User: The target is a DUF3574 domain-containing protein from Filimonas lacunae.

Target sequence: MKTINRAFGLLLACVILGSCTVMQRTDLFLGRDIPGGGHVSDKDWKNFADSVITPRFPDGYTEWAAQGKWMDTQTHQTIAEDTKVVTFIGKRGKAHRAVVDTVVRAYMQRFQQQAVLQLCSKPGVQFLYNK

Starting minibinder: MSVFSLIPEGNEDTEFKIRLIDSEKRRRLKESFKEFVREQVAKEFNVSESEIRVYVREDGEDLRVKISARRKSTGEFDDSFFADLFAWIRAQ

Structure prediction before any mutation:
Amino acid sequence: MKTINRAFGLLLACVILGSCTVMQRTDLFLGRDIPGGGHVSDKDWKNFADSVITPRFPDGYTEWAAQGKWMDTQTHQTIAEDTKVVTFIGKRGKAHRAVVDTVVRAYMQRFQQQAVLQLCSKPGVQFLYNK
Amino acid sequence: MSVFSLIPEGNEDTEFKIRLIDSEKRRRLKESFKEFVREQVAKEFNVSESEIRVYVREDGEDLRVKISARRKSTGEFDDSFFADLFAWIRAQ
């Protein structure tokens, strides 16, 4: 007689599958200029990443360097700013958002930043690759 | 570099936010930022600005931005687009 055991197994499998969550991608754009003329050095960045980011995303995250460029319409000069981009993948929800916000607040406080850009992506609608 | 698709209106939108803690700057730049984003997206995808809808709202210290297209179209943002956008707003 296996009917009860099969029903129990199906119920347990449904509960396990029902607890699966949708993943979310988050990209943070973190400026390296510090108001007042300072700069977030590579050493400063490493210390921040190791102490704040890695402990909160121990399964991994991606970082890379970018440079944003824009022409100042008043001076006609190219404005360039060094930026660190950090990519997180996590379960969608309040916990992920709170951990990301903690990283954002910590960066802004440590390096006196006035702005951070956060890009949120819906799973399953994007192919992400370097061109 | 990351790539994000431009999604037709009513299905799926590109969404991002900028934490901008100076409340005066956030309030002052809201409309010009909306216009700038629409212009830059239209350039990126080589379409008329009228094909692009940009919605900006304040949410605490954040400006929340949603971008959508009026027609079905596909395109790719590269990471330089968002880095340039971020540099622009920091320069304001």
């Amino acid at each position: 007689m296996k009917t009860i055991n099969r029903a129990f197994g199906l119920l347990l499998a449904c509960v396990i599958l029902g607890s699966c969550t949708v993943m979310q991608r988050t990209d943070l754009f973190l400026g390296r200029d510090i108001p007042g003329g300072g700069h977030v050095s590579d050493k400063d960045w490493k210390n921040f990443a190791d102490s704040v980011i890695t402990p909160r995303f121990p399964d991994g995250y991606t970082e890379w360097a970018a440079q944003g460029k824009w022409m100042d319409t008043q001076t006609h000069q190219t404005i360039a700013e060094d930026t660190k981009v950090v990519t997180f993948i996590g379960k969608r929800g309040k916990a992920h958002r709170a951990v990301v916000d903690t990283v954002v607040r910590a960066y802004m406080q440590r390096f006196q930043q006035q702005a951070v850009l956060q890009l949120c992506s819906k799973p399953g609608v994007q192919f992400l690759y370097n061109k | 570099m990351s790539v994000f698709s431009l999604i037709p209106e009513g299905n799926e939108d590109t969404e991002f936010k900028i934490r901008l803690i100076d409340s005066e700057k956030r309030r002052r730049l809201k409309e010009s930022f909306k216009e700038f984003v629409r212009e830059q997206v239209a350039k990126e995808f080589n379409v008329s600005e009228s094909e692009i809808r940009v919605y900006v709202r304040e949410d605490g210290e954040d400006l929340r931005v949603k971008i959508s297209a009026r027609r079905k179209s596909t395109g790719e943002f590269d990471d330089s687009f968002f880095a340039d956008l971020f540099a622009w707003i920091r320069a304001q």

Model: Every structure and outcome here is computed, and none comes from measurement.

User: What do the binder mutations Glu15→Val and Lys17→Leu do?

Model: Both positions lie in the binder's first strand, forming backbone hydrogen bonds with target Cys120 and Gln118, respectively; Lys17 also packs against Gln118. The design comes out far behind in the prediction, with no reliable binding pose. Backbone pairing alone apparently does not make these side chains interchangeable.

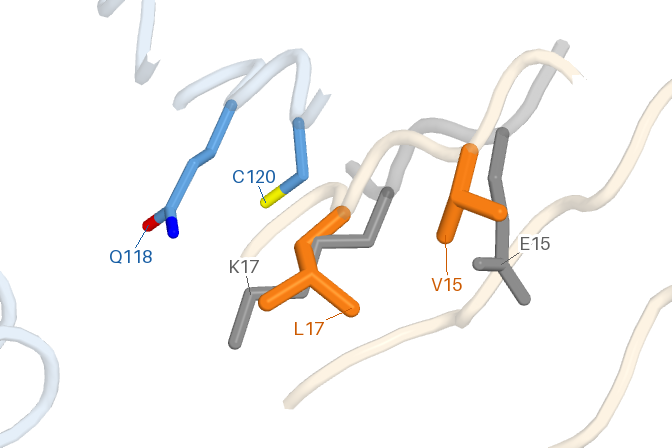
Glu15→Val and Lys17→Leu near target Gln118 and Cys120, with old side chains gray, new ones orange and target residues blue. Throughout, dashed lines are the polar contacts of just the one model drawn; only those that persist from model to model count as bonds in the text.

User: And Arg19→Gly with Leu20→Ile?

Model: Further along that strand, Arg19 forms a salt bridge with target Asp101, packs against Met108 and pairs with Val116's backbone. Leu20 grazes target Gln114 and Ala115. Binding is much less likely, by the model, and no dependable complex emerges. Glycine removes the charge and may loosen the strand, though Ile20 could contribute.

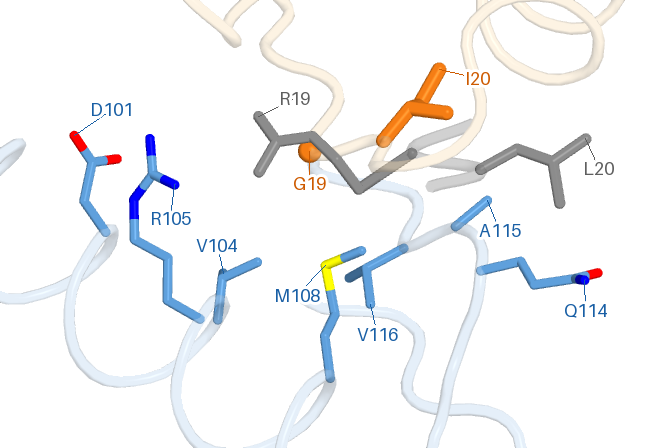
Arg19→Gly and Leu20→Ile near target Asp101, Met108 and Ala115.

User: What about Arg19→Glu with Glu76→Lys?

Model: This reverses the charge facing target Asp101, and that of a loop residue without steady target contact. The pair is computed to be strongly unfavorable, leaving the pose uncertain. Both designs lacking Arg19 plausibly suffer from losing its salt bridge, although neither isolates it.

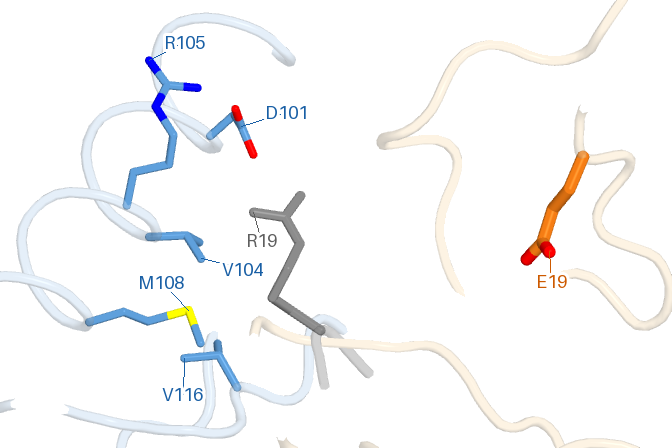
Arg19→Glu, overlaid on the earlier pose, near target Asp101 and Met108.

User: How do Phe4→Tyr and Ala91→Val fare?

Model: Loop residue Phe4 rests against target Leu119 and Ser121, while Ala91, in the second helix, has no stable contact. This is expected to be a much weaker binder. The model cannot place it reliably, so whether the hydroxyl or the branched valine is responsible remains unclear.

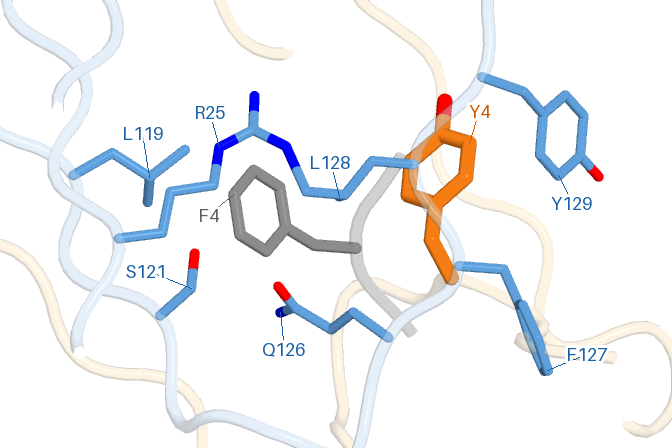
Phe4→Tyr, overlaid on the earlier pose, near target Leu119 and Ser121.

User: Suppose we take Ser2→Phe and Phe82→Ile?

Model: Ser2, in a loop, hydrogen-bonds to target Arg25; helical Phe82 packs against target Phe29 and Leu119. The design is predicted to bind far worse, without a trustworthy pose. Isoleucine may cover that hydrophobic patch poorly, but the serine's hydroxyl disappears too.

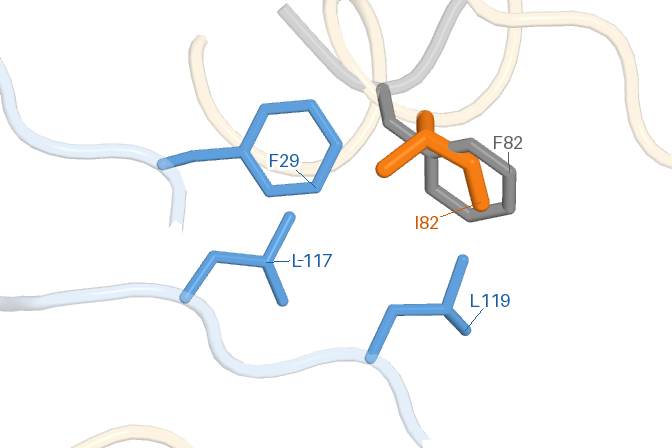
Phe82→Ile near target Phe29, Leu117 and Leu119.

User: What happens with Ile18→Val and Ala87→Ser?

Model: Strand residue Ile18 touches target Leu117, and helical Ala87 touches target Gly68. The pair comes out ahead in the prediction and enters the working design. Val18 keeps its contact, while Ser87 adds hydrogen bonds to target Trp70 and Glu81. Those may outweigh binder Phe4 leaving the target, though valine's share is unknown.

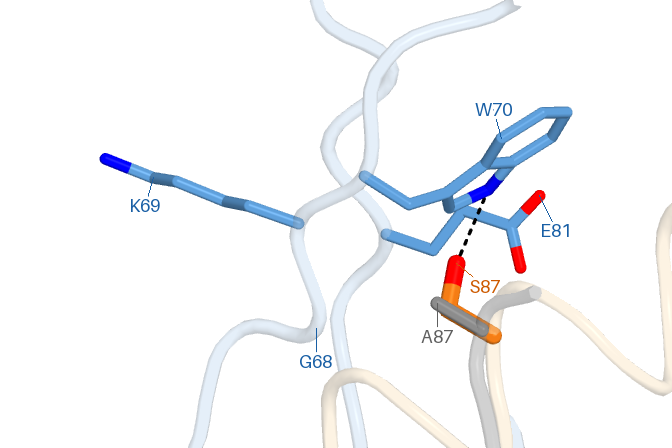
Ala87→Ser near target Gly68, Trp70 and Glu81.

User: And Asp79→Pro on that background?

Model: Asp79 sits just before the second helix, making no lasting target contact. The mutation is computed to be favorable and joins the working design. Pro79 packs against target Trp64. Proline rings suit aromatic faces, and the stiffer backbone may also steady the helix's start.

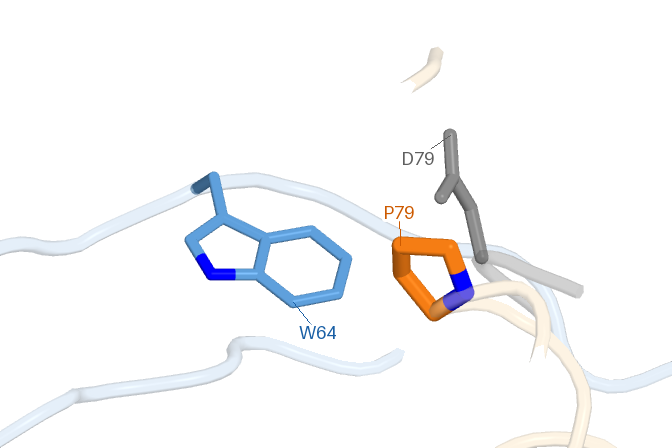
Asp79→Pro beside target Trp64.

User: What of Phe16→Glu with Gln92→Pro?

Model: Strand residue Phe16 covers target Leu117 and Leu119, while terminal Gln92 only brushes target Trp70. The design is far less likely to bind, by the model, and finds no convincing pose. Losing aromatic cover over the leucines is the likelier cause.

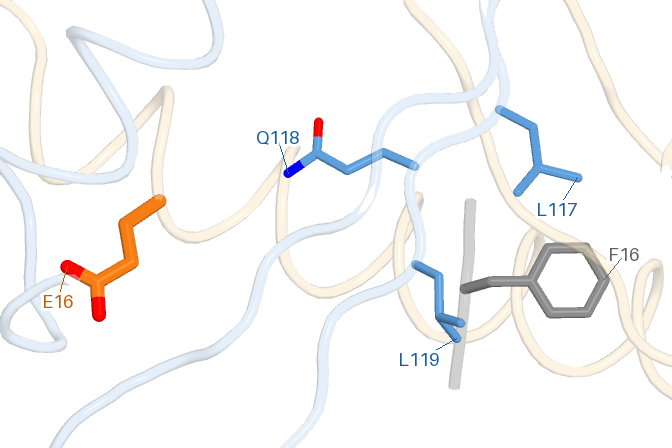
Phe16→Glu, overlaid on the earlier pose, near target Leu117 and Leu119.

User: And Phe16→Pro with Val18→Ile?

Model: Both currently touch target Leu117, and Phe16 also reaches Leu119. A much weaker binder is expected, with its placement unresolved. Isoleucine merely restores the starting residue, so suspicion falls on proline, which removes the aromatic ring and fits strands poorly.

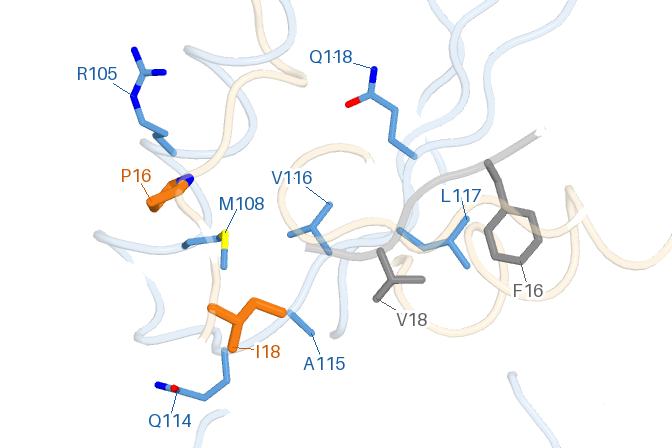
Phe16→Pro and Val18→Ile, overlaid on the earlier pose, near target Leu117 and Gln118.

User: Does Leu6→Phe matter?

Model: This loop leucine skims target Val125. Predicted binding is about the same, and the working design keeps leucine. Phe6 finds no steady partner, so its extra bulk probably goes unused.

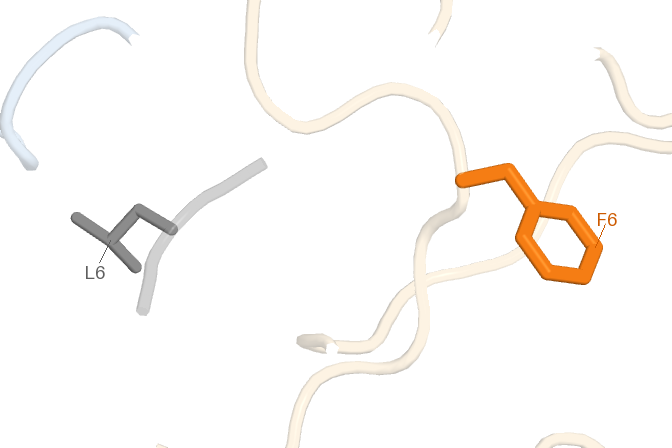
Leu6→Phe, with the old binder overlaid on the new pose.

User: How about Lys17→Asp and Ala91→Ser?

Model: Lys17 pairs with and packs against target Gln118; Ala91 now touches target Trp70. Together the mutations come out far behind in the prediction. Asp17 keeps the backbone bond but loses the packing, while Ser91 still touches Trp70. Binder Arg19 also approaches target Arg105, a like charge. Aspartate's short reach and poor strand preference may be responsible.

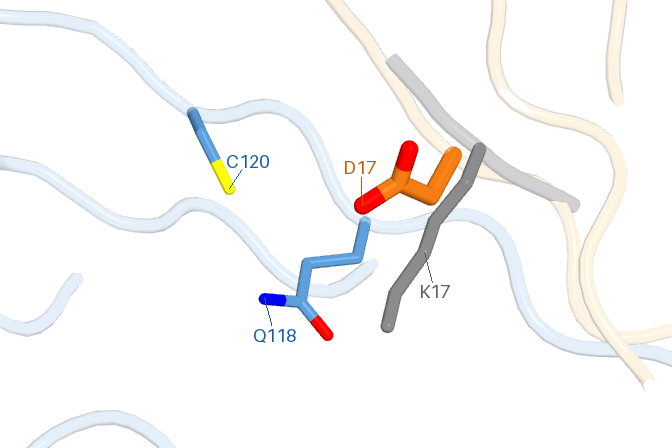
Lys17→Asp near target Gln118 and Cys120.

User: What does Phe4→Arg do?

Model: Phe4 no longer has a steady target contact. The mutation is computed to be roughly neutral and is not kept. Arg4 also stays unengaged, suggesting this position now matters little.

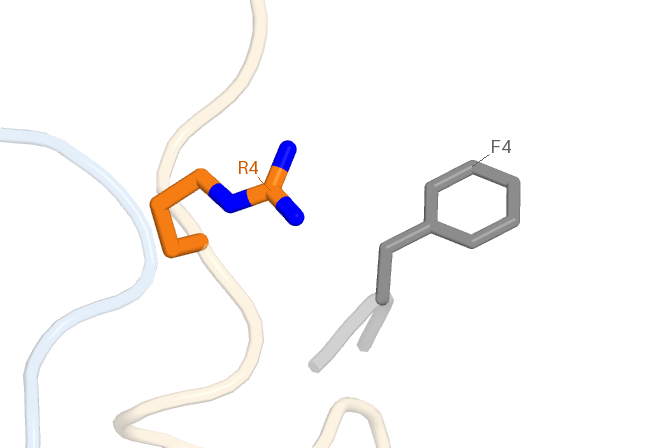
Phe4→Arg, with the old binder overlaid on the new pose.

User: And Asp84→Ile?

Model: From the second helix, Asp84 packs against target Lys69 and hydrogen-bonds to its backbone. The design is predicted to bind much worse. Ile84 loses both interactions, and binder Ser87 and Trp88 lose their hold on target Trp70. The aspartate's hydrogen bond appears to anchor this stretch of helix.

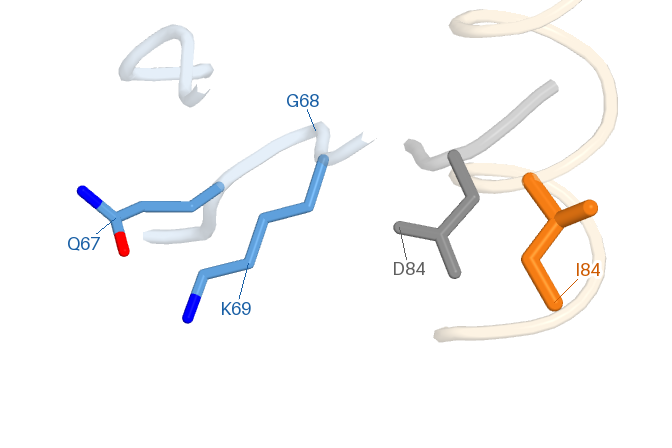
Asp84→Ile near target Gln67, Gly68 and Lys69.

User: What about Glu12→Tyr with Asp84→Glu?

Model: Loop residue Glu12 lies against target Lys122, and Asp84 holds target Lys69. This design is less likely to bind, by the model. Tyr12 loses its contact; Glu84 keeps the packing but not the hydrogen bond, perhaps because it is too long. Either loss could matter.

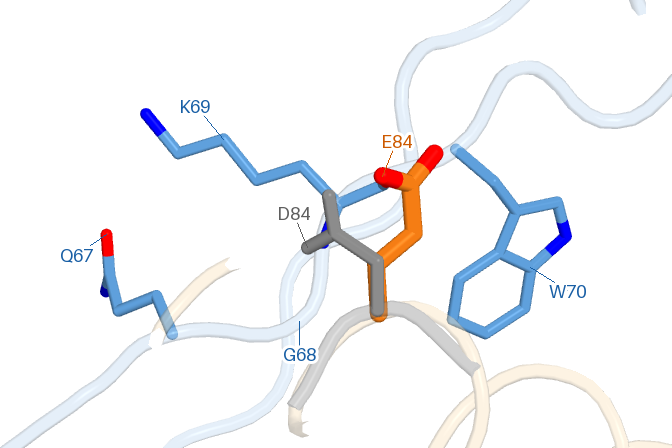
Asp84→Glu near target Gly68, Lys69 and Trp70.

User: How do Phe4→Ile and Phe86→Asn compare?

Model: Phe4 is unengaged, whereas helical Phe86 packs among target Phe29, Leu30, Thr83 and Ala115 through Leu117. The result is expected to be a stronger binder and becomes the working design. Asn86 hydrogen-bonds to the backbones of target Phe29 and Leu117. Binder Phe82 now reaches Leu117, and binder Arg90 bonds to target Ala115's backbone, although Ser87's bond to target Trp70 goes. Since Ile4 stays unengaged, the likelier explanation is that the smaller amide satisfies backbone groups a phenyl ring cannot.

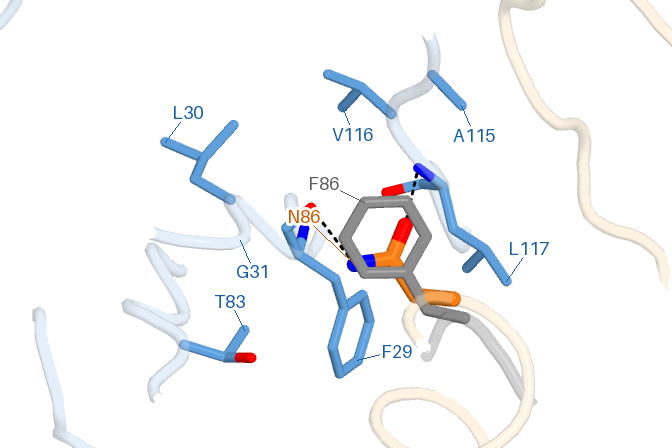
Phe86→Asn among target Phe29, Leu30, Ala115 and Leu117.

User: And Ser2→Asn with Ser80→Glu?

Model: Neither Ser2 nor Ser80, early in the second helix, now contacts the target steadily. The pair is computed to be highly unfavorable, yielding no reliable pose. The contacts do not explain this.

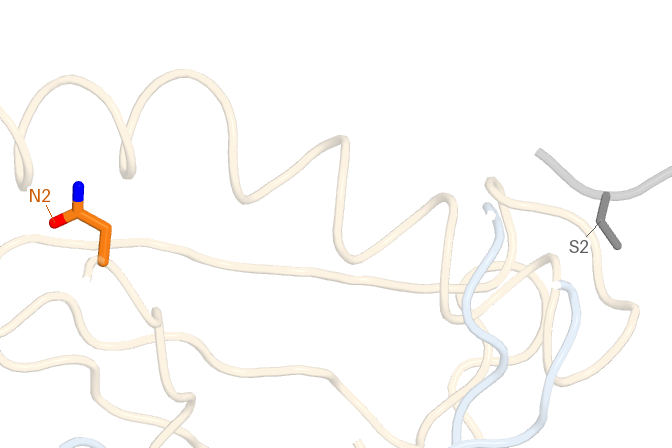
Ser2→Asn, overlaid on the earlier pose.

User: What follows from Val18→Met and Pro79→Phe?

Model: Val18 packs against target Leu117, while Pro79 now only grazes target Phe29 and Trp64. The design falls far behind in the prediction. The pose shifts, with Met18 meeting target Ala115 and Phe79 meeting target Trp64 and Val85, while binder Phe82 leaves Leu117. The larger side chains may displace the binder.

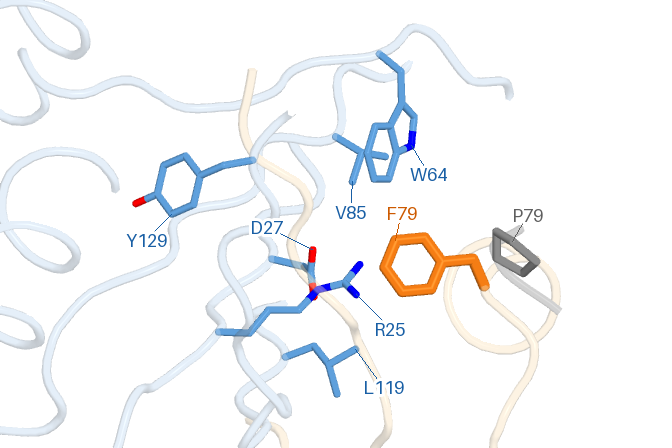
Pro79→Phe near target Trp64 and Val85.

User: And Glu12→Tyr with Glu15→Ile?

Model: Glu12 now forms a salt bridge with target Lys122; Glu15 lightly touches target Leu119 and Cys120. Much worse binding is predicted. Ile15 pairs with Cys120's backbone, but Tyr12 again loses contact. The missing salt bridge and the removal of negative charge near that lysine are plausible causes.

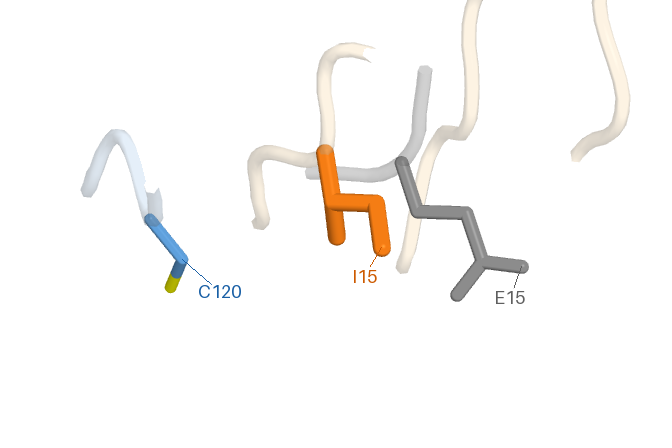
Glu15→Ile beside target Cys120.

User: Which design is best overall?

Model: The working design carrying Phe4→Ile, Ile18→Val, Asp79→Pro, Phe86→Asn and Ala87→Ser is predicted to bind far better than the start, with a confidently modelled interface.

Its sequence: MSVISLIPEGNEDTEFKVRLIDSEKRRRLKESFKEFVREQVAKEFNVSESEIRVYVREDGEDLRVKISARRKSTGEFDPSFFADLNSWIRAQ

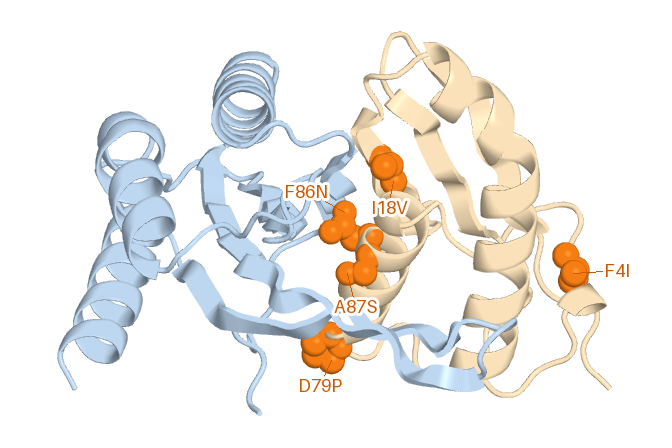
The final complex, with target pale blue, binder pale orange and side chains differing from the start as orange spheres.

User: What does this target want from a binder?

Model: The predictions favor a strand paired with the backbone of target Gln114, Val116 and Gln118. Along it, aromatic Phe16 and compact Val18 cover target Leu117, Lys17 lies against Gln118, and positive Arg19 meets target Asp101. Acidic Glu12, in the preceding loop, complements target Lys122.

They also favor Pro79 near target Trp64, followed by a helix mixing hydrophobic and polar contacts. Phe82 covers target Phe29, Leu117 and Leu119, and Trp88 rests on target Trp70. Short polar Asp84 and Asn86 bond to the target's backbone, while Ser87 and Arg90 engage target Glu81.

They disfavor a hydrophobic residue at binder position 84. Less certainly, because these mutations came in pairs, they argue against removing the charges at 12, 15, 17 and 19, losing the rings at 16 and 82, or adding bulk at 18 and 79.